Editing a nanobody against a DinB family protein

The target is a DinB family protein from Flavobacterium sp.

Target sequence: MSQNFLITTSLRNWEEQNKRLLNLVDYLSDEQLKSEIAPTKNTGIYLLGHLAAINYGMIVLFGLAENPQPQLDTIFLFNADKAITHNYKVSNLREVLTQSIKDLGEKLKLLTDLDWLDRHNNISVEEFKTQPHRNKINVLVNRTLHLSYHLGQLSLLKK

Starting nanobody, numbered sequentially along the chain: QVQLQESGGGLVQAGGSLRLSCAASGTDESIEAGGWYRQAPGKEREFVAAIIRRKYTFYADSVKGRFTISRDNAKNTVYLQMNSLKPEDTAVYYCAVADDNFYEGSEFRYWGQGTQVTVSS

Computed backbone of the complex, before any changes:
Amino acid sequence: MSQNFLITTSLRNWEEQNKRLLNLVDYLSDEQLKSEIAPTKNTGIYLLGHLAAINYGMIVLFGLAENPQPQLDTIFLFNADKAITHNYKVSNLREVLTQSIKDLGEKLKLLTDLDWLDRHNNISVEEFKTQPHRNKINVLVNRTLHLSYHLGQLSLLKK
Amino acid sequence: QVQLQESGGGLVQAGGSLRLSCAASGTDESIEAGGWYRQAPGKEREFVAAIIRRKYTFYADSVKGRFTISRDNAKNTVYLQMNSLKPEDTAVYYCAVADDNFYEGSEFRYWGQGTQVTVSS
């Protein structure tokens, strides 16, 4: 159990935004998720894959495991929506997103208070001396902001 | 703010090699991810390669085994070594980078102006 209230609050915020995300995704139909959030913008299914890719990226960034689905980065991160052909159905992406949140959530429980304040896996010890903000809790906060940004975009699919 | 300068493009015969460089300036932040994209005349921009701080590399199927992405963290520079070049590799190559707040795949925050690579048969 974390005794740092900032860490505990940040984790609660991350959990609450994911709860809101999963509730919204459950509410949206397959047809709504196939739709663009606005003309010429990303579809719901692209955003689901994108958020799952980000969740697995955090597991790697925190040094907690290898990325179990690195193809998500190719499809939903480095390529624009519709730029490459893939075989994911909406139901697959609902499951992938849910599993990524669960997997990340379980892995986050392994971090101690000191781990949270330590550098993330992509910054060296030397770089951290001059960039001490690049720790794991900063990543969690920034990814929670990113999640909330896309939650807002996905909410446009309601109608 | 952050400026990216590509270099190393040019004209090369099929089977030849080029090394592209992308130097980032105007920031005190380390690059979290670097990438290369390309756009041939009349085609959409397409993904070529990406690297997340030397730990993970990603390649388009069309370039796997021929191209190698790398980076020099001390110089905030991303490289693309292109070997066994083919006429279909002819394109303008764009460097892209992101800081530690990586968002969506279409949202590399900073893009270079592009460098022309022309592969003659």
């Amino acid at each position: 159990m974390s005794q740092n209230f900032l860490i505990t609050t940040s984790l609660r915020n991350w959990e609450e935004q994911n709860k809101r995300l999963l509730n919204l995704v459950d509410y949206l139909s397959d047809e709504q998720l196939k739709s663009e959030i606005a003309p010429t913008k990303n579809t719901g299914i692209y955003l689901l894959g994108h958020l799952a890719a980000i969740n697995y990226g955090m597991i790697v960034l925190f040094g907690l495991a290898e990325n179990p689905q690195p193809q998500l980065d190719t499809i939903f991160l480095f390529n624009a929506d519709k730029a490459i052909t893939h075989n994911y159905k909406v139901s697959n992406l609902r499951e992938v997103l849910t599993q990524s949140i669960k997997d990340l959530g379980e892995k986050l429980k392994l971090l101690t208070d000191l781990d949270w304040l330590d550098r993330h896996n992509n910054i060296s010890v030397e770089e951290f001396k001059t960039q001490p903000h690049r720790n794991k809790i900063n990543v969690l906060v920034n990814r929670t902001l990113h999640l909330s940004y896309h939650l807002g975009q996905l909410s446009l699919l309601k109608k | 703010q952050v400026q990216l300068q590509e270099s190393g493009g040019g004209l090369v015969q099929a089977g030849g090699s080029l090394r592209l460089s992308c130097a980032a300036s105007g920031t005190d932040e380390s690059i979290e991810a670097g990438g290369w994209y390309r756009q041939a005349p009349g085609k959409e921009r397409e993904f070529v390669a990406a690297i997340i701080r030397r730990k993970y590399t990603f390649y388009a199927d069309s370039v796997k085994g021929r191209f190698t992405i790398s980076r020099d963290n001390a110089k905030n520079t991303v490289y693309l070594q292109m070997n066994s070049l083919k006429p279909e590799d002819t394109a303008v190559y764009y460097c892209a980078v992101a800081d530690d707040n990586f968002y969506e795949g279409s949202e590399f925050r900073y893009w270079g102006q592009g460098t022309q690579v022309t592969v003659s048969s």

All structures here, and all judgments of what an edit does to binding, are computed rather than measured.

The first variant changes S to Y at position 30 in CDR1 and F to W at position 58 in CDR2, and is predicted to bind more weakly. In the starting nanobody, S30 only grazes target E127, Q131 and R134, while F58 rests against target D73 and F78. The variant cannot be placed reliably on the target, so its contacts offer no explanation. The starting sequence remains the working design.

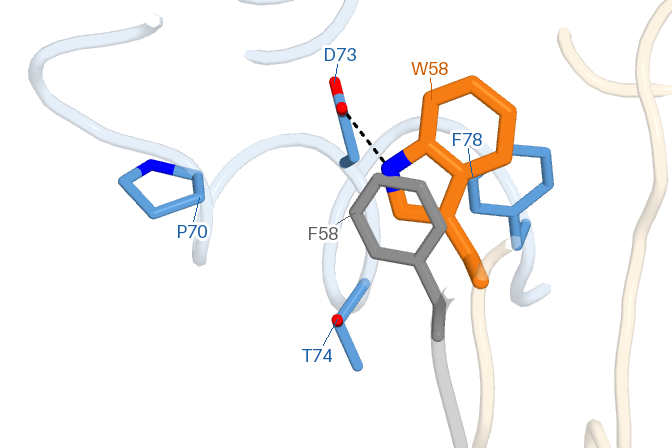
F to W at position 58, with the old side chain gray, the new one orange, and target P70, D73, T74 and F78 blue. These views use one predicted model apiece and draw its polar contacts as dashes; the discussion ignores those that don't recur across predictions.

Changing E to T at position 29 in CDR1, with F to R at position 58, is predicted to be damaging. Binder E29 makes only glancing contact with target Q131 and H133, so losing the ring beside target F78 seems the likelier cause. That is tentative, since this variant also lacks a trustworthy pose.

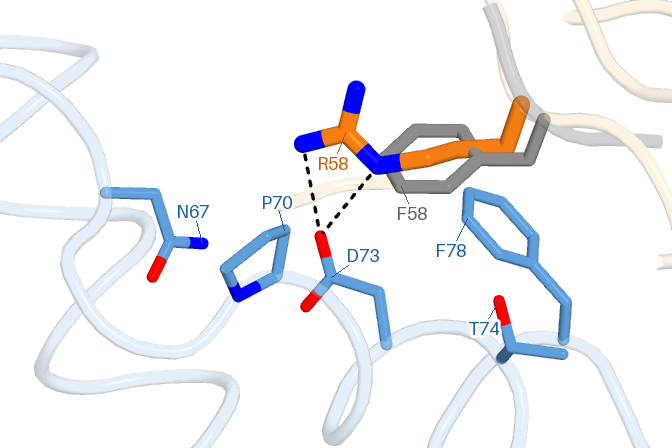
F to R at position 58, near target P70, D73 and F78.

F to Y at position 58, with Y to L at position 103 in CDR3, is predicted to be advantageous. Binder Y58 keeps the contacts with target D73 and F78, reaches P70, and adds a hydrogen bond to D73. Tyrosine plausibly suits this spot because it preserves the ring while offering a hydroxyl to an acidic neighbor. Binder L103 retains the backbone hydrogen bond to target H146, though in this model it loses the old ring's packing there. Their contributions cannot be separated, and both edits enter the working design.

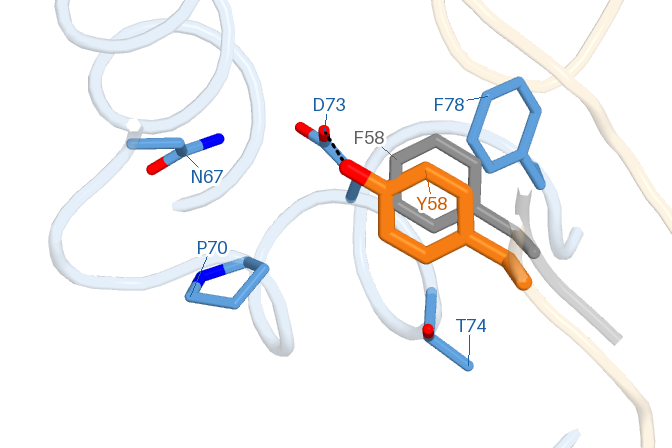
F to Y at position 58, near target P70, D73 and F78.

With Y to F at position 56 in CDR2, the nanobody is predicted to bind much more weakly. Binder Y56 lies against target V60 and N67 and hydrogen bonds to E66 and the N67 backbone. Phenylalanine keeps only the V60 contact, and binder R53 also comes away from target V60. The edit removes just a hydroxyl, which suggests that the polar bonds matter greatly here. Tyrosine stays.

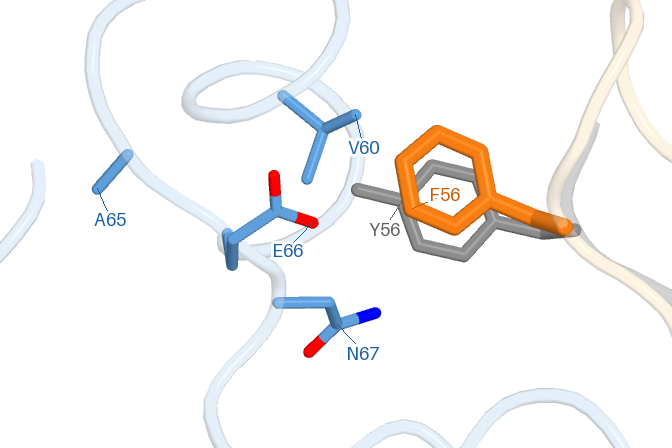
Y to F at position 56, beside target V60, E66 and N67.

A variant in CDR3, N to S at position 101 and S to T at position 106, is predicted to bind more weakly. In the working design, N101 only brushes target N142, and serine is similarly peripheral. Binder S106 touches target A80 and shares a backbone hydrogen bond with target L77, whereas T106 makes only faint contacts. Elsewhere, binder R54 gains target N121 and binder R53 loses target L61. Threonine's branch may disturb the loop, but neither edit is isolated, and neither is kept.

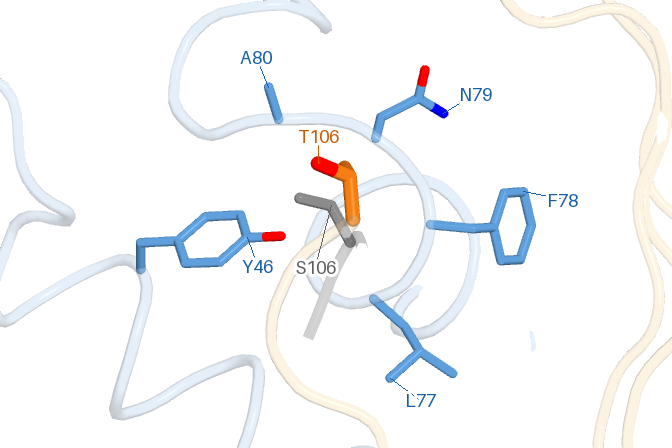
S to T at position 106, near target L77, F78, N79 and A80.

R to F at position 53 in CDR2 is predicted to tighten binding. Both side chains contact target G57, V60, L61 and N122. Much of that patch is nonpolar, so an uncharged ring probably suits it better than a flexible, charged arginine. New backbone hydrogen bonds also appear, from binder E32 to target N122 and from binder L103 to target H50. F53 joins the working design.

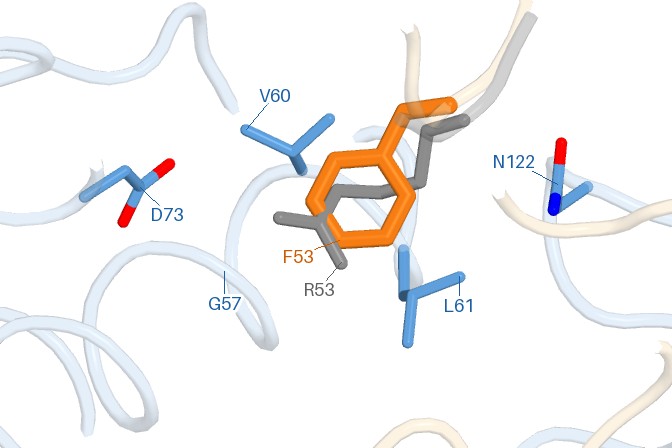
R to F at position 53, beside target G57, V60, L61 and N122.

Combining K to R at position 55 in CDR2 with G to I at position 105 in CDR3 is predicted to be advantageous. Arginine preserves lysine's salt bridge to target E66. Isoleucine preserves glycine's backbone hydrogen bond to target L77 and adds a side chain against target F78. Covering more of that ring is a plausible benefit, although either edit could be responsible. Both are carried forward, despite lost hydrogen bonds from the binder's E32 backbone to target N122 and from binder E104 to target H150.

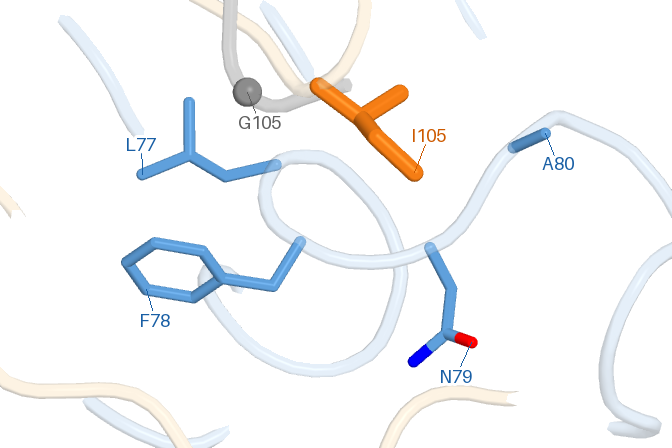
G to I at position 105, beside target L77, F78, N79 and A80.

I to V at position 52 and Y to I at position 56, both in CDR2, are together predicted to be severely damaging. Binder V52 still touches target F78, but I56 holds only target V60, giving up E66 and N67. The salt bridge from binder R55 to target E66 is among several other losses. Binder E104 gains hydrogen bonds to target H50, H146 and H150, apparently without making up the difference. The working design is unchanged.

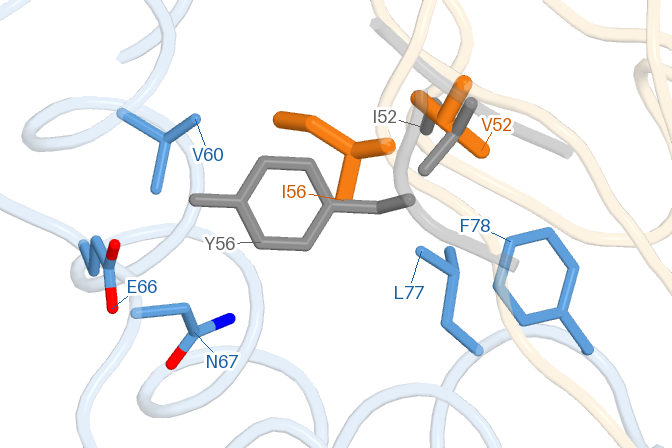
Y to I at position 56 and I to V at position 52, with target V60, E66, N67 and F78.

The variant pairing Y to F at position 56 with N to W at position 101 is predicted to bind far more weakly. The hydrogen bonds to target E66 and N67 disappear again, the tryptophan merely skims target R143, and binder E32 loses its packing against target N122. The edit at 56 was very costly alone, so it may be enough to explain this result.

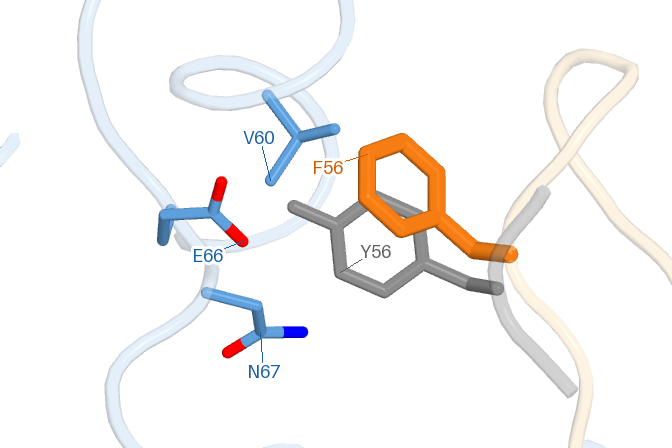
Y to F at position 56, with target V60, E66 and N67.

F to R at position 53 is predicted to weaken binding. The restored arginine contacts target G57, V60 and L61 and hydrogen bonds to the G57 backbone, but no longer rests on N122. Binder S30 gains a hydrogen bond to the target's N122 backbone. These polar additions seem to be worth less than the fit of the ring, and F53 stays.

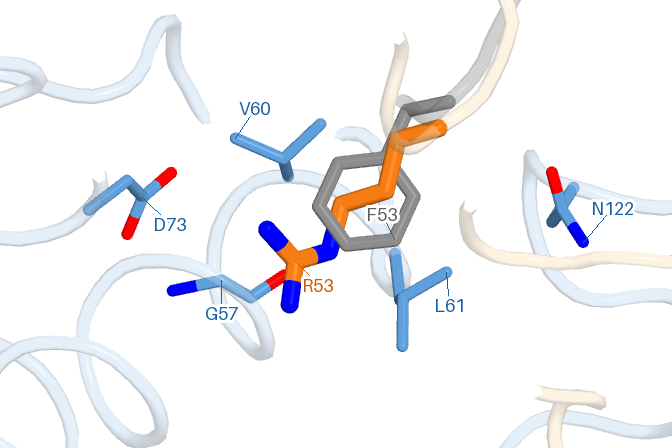
F to R at position 53, with target G57, V60, L61 and N122.

Changing F to T at position 53 is predicted to be damaging. Threonine touches target N122 and bonds to it through the binder's backbone, but appears too short to reach target G57, V60 and L61. Binder R54 loses its hydrogen bond to the N122 backbone, while binder E104 picks up target H50, H146 and H150. Being uncharged is apparently not enough at 53 without the size to cover the nonpolar patch.

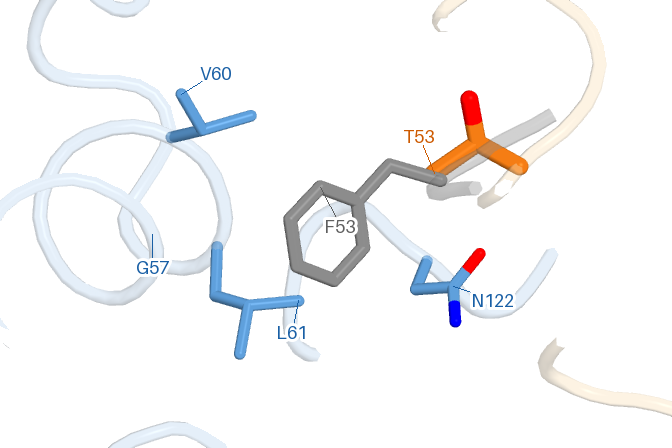
F to T at position 53, with target G57, V60, L61 and N122.

With F to R at position 53 and N to W at position 101, binding is predicted to be much weaker. Here arginine leaves the nonpolar patch, keeping target N122 and forming a salt bridge with target E127. That puts it near target R134, whose positive charge may offset the attraction. Binder W101 settles against target N142, while binder E32 loses its packing with target N122. Neither edit is adopted.

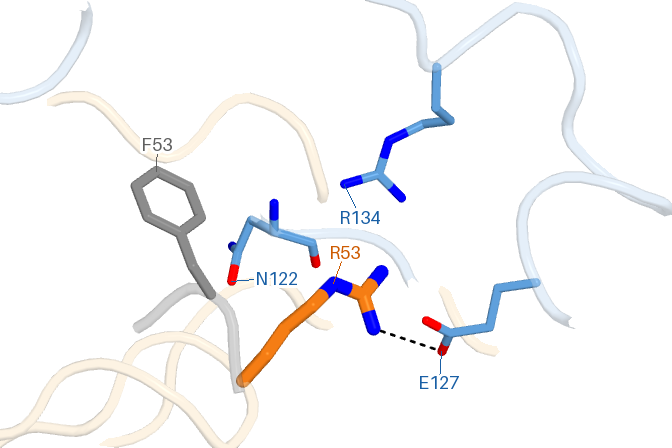
F to R at position 53, with the old binder laid onto the new pose beside target N122, E127 and R134.

F to R at position 53 with S to E at position 106 is predicted to be strongly damaging. In this background, neither residue at 106 has a lasting target contact. Binder R53 again pairs with target E127 close to R134, and the nanobody shifts on the target. Binder E32 and R54 lose interactions with target N122, and binder R55 loses its salt bridge to target E66, so the cost may be spread across the interface.

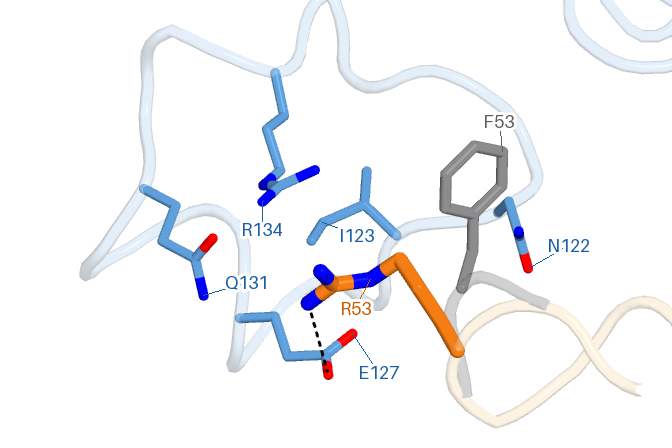
F to R at position 53, with the old binder overlaid on the new pose near target N122, E127, Q131 and R134.

Y to F at position 56, together with D to E at position 100 in CDR3, is predicted to be tolerated, with binding about the same. Binder F56 again keeps only target V60. At 100, the longer glutamate stays against target R134 but trades the salt bridge for a hydrogen bond to target H133. Binder E104 also bonds to target H50, H146 and H150, though it does so in variants predicted to be weaker too. Given the earlier cost of F56, E100 may be compensating, but the contacts do not clearly show how. The working design stays as it is.

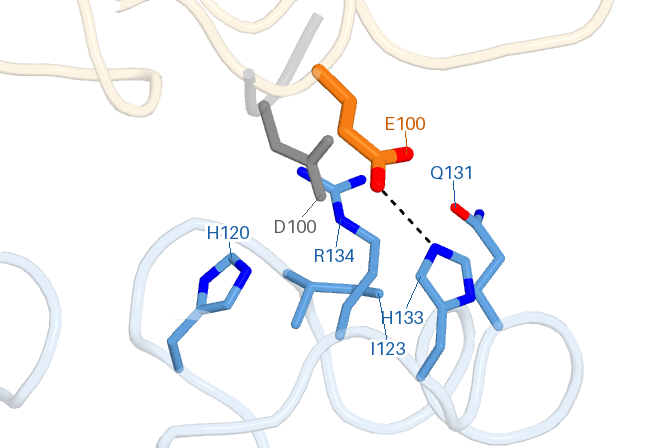
D to E at position 100, near target Q131, H133 and R134.

A variant with Y to F at position 56 and F to G at position 102 in CDR3 is predicted to bind much more weakly. Besides losing the tyrosine's hydrogen bonds, it removes a ring that lies against target L77 and F78, and glycine makes no stable contact in its place. Binder I105 now touches target L77, but the salt bridge from binder R55 to target E66 is gone. How much the glycine adds to the damage is unclear.

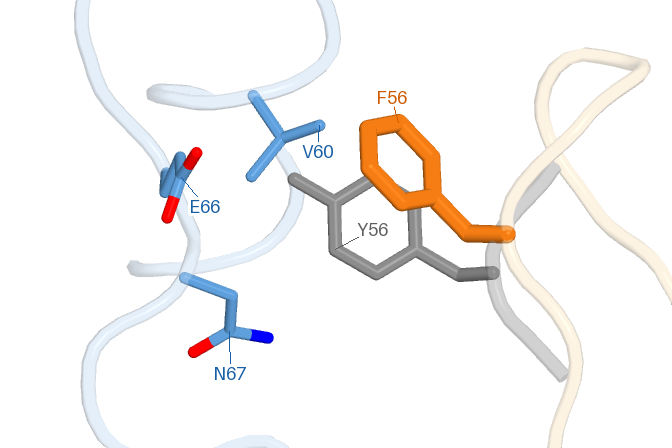
Y to F at position 56, near target V60, E66 and N67.

Y to L at position 56 is predicted to be highly damaging. Leucine keeps target V60, but its side chain cannot hydrogen bond to E66 or N67. Binder F53 also loses target G57, and binder E32 and R54 lose interactions with target N122. This single edit supports the view that hydrophobic contact alone does not replace the tyrosine.

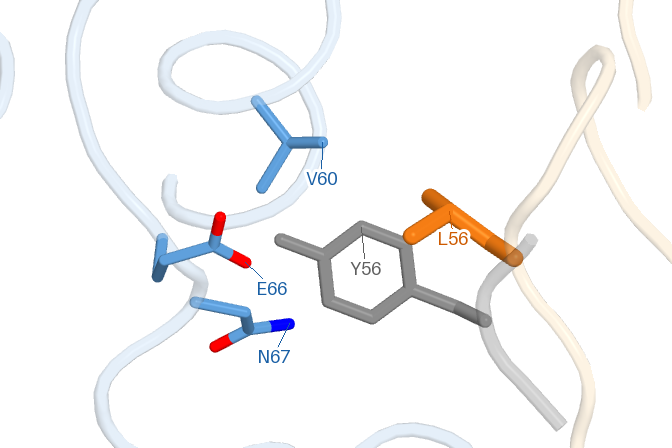
Y to L at position 56, near target V60, E66 and N67.

Changing F to R at position 53 and F to G at position 102 is predicted to weaken binding greatly. Binder R53 holds only target G57, through packing and a hydrogen bond to its backbone. Binder G102 gives up target L77 and F78 and just brushes N142. Removing rings from two nonpolar patches at once is a likely explanation, and neither edit is kept.

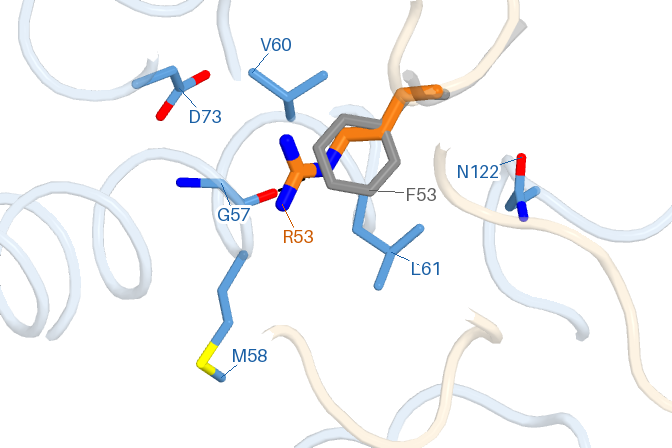
F to R at position 53, near target G57, V60, L61 and N122.

The best design overall carries R to F at position 53, K to R at 55, F to Y at 58, Y to L at 103 and G to I at 105. It is predicted to bind far more tightly than the starting nanobody, and its interface is modelled with confidence.

Final sequence: QVQLQESGGGLVQAGGSLRLSCAASGTDESIEAGGWYRQAPGKEREFVAAIIFRRYTYYADSVKGRFTISRDNAKNTVYLQMNSLKPEDTAVYYCAVADDNFLEISEFRYWGQGTQVTVSS

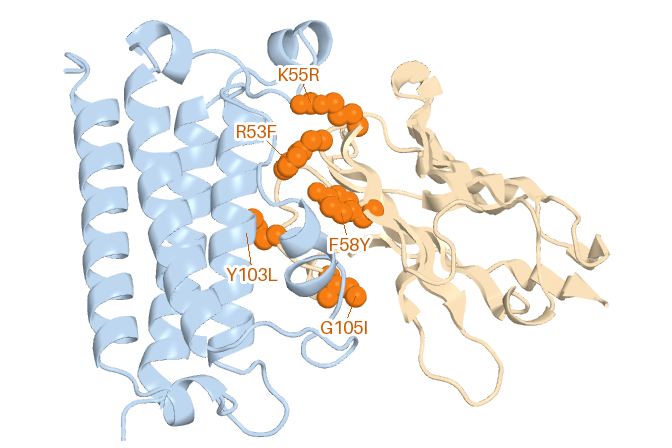
The whole final complex, with the target pale blue, the binder pale orange, and side chains that differ from the start as orange spheres.

The predictions favor a binder that surrounds target F78 with aromatic and aliphatic side chains. Binder F47, A50, I52, Y58, F102, I105 and F108 do this, while framework Y37 hydrogen bonds to the F78 backbone. Binder Y58 also bonds to target D73, and in the final model binder L103 lies against target I54, R143 and H146. The edits at 55, 58, 103 and 105 arrived in pairs, so their individual worth is uncertain.

The clearest preferences are in CDR2: phenylalanine at 53 to cover target G57, V60 and L61, and tyrosine at 56 to touch target V60 while bonding to E66 and N67. Around these, the favored design matches charges, pairing binder R54 with target E127, binder R55 with target E66, and binder D100 with target R134.

The predictions argue against arginine or threonine at 53 and against losing the hydroxyl at 56, which is tolerated only alongside glutamate at 100. Less directly, paired edits caution against tryptophan or arginine at 58 and glycine at 102. On this surface, an added hydrogen bond or salt bridge is generally predicted to be a poor exchange for a well-placed ring.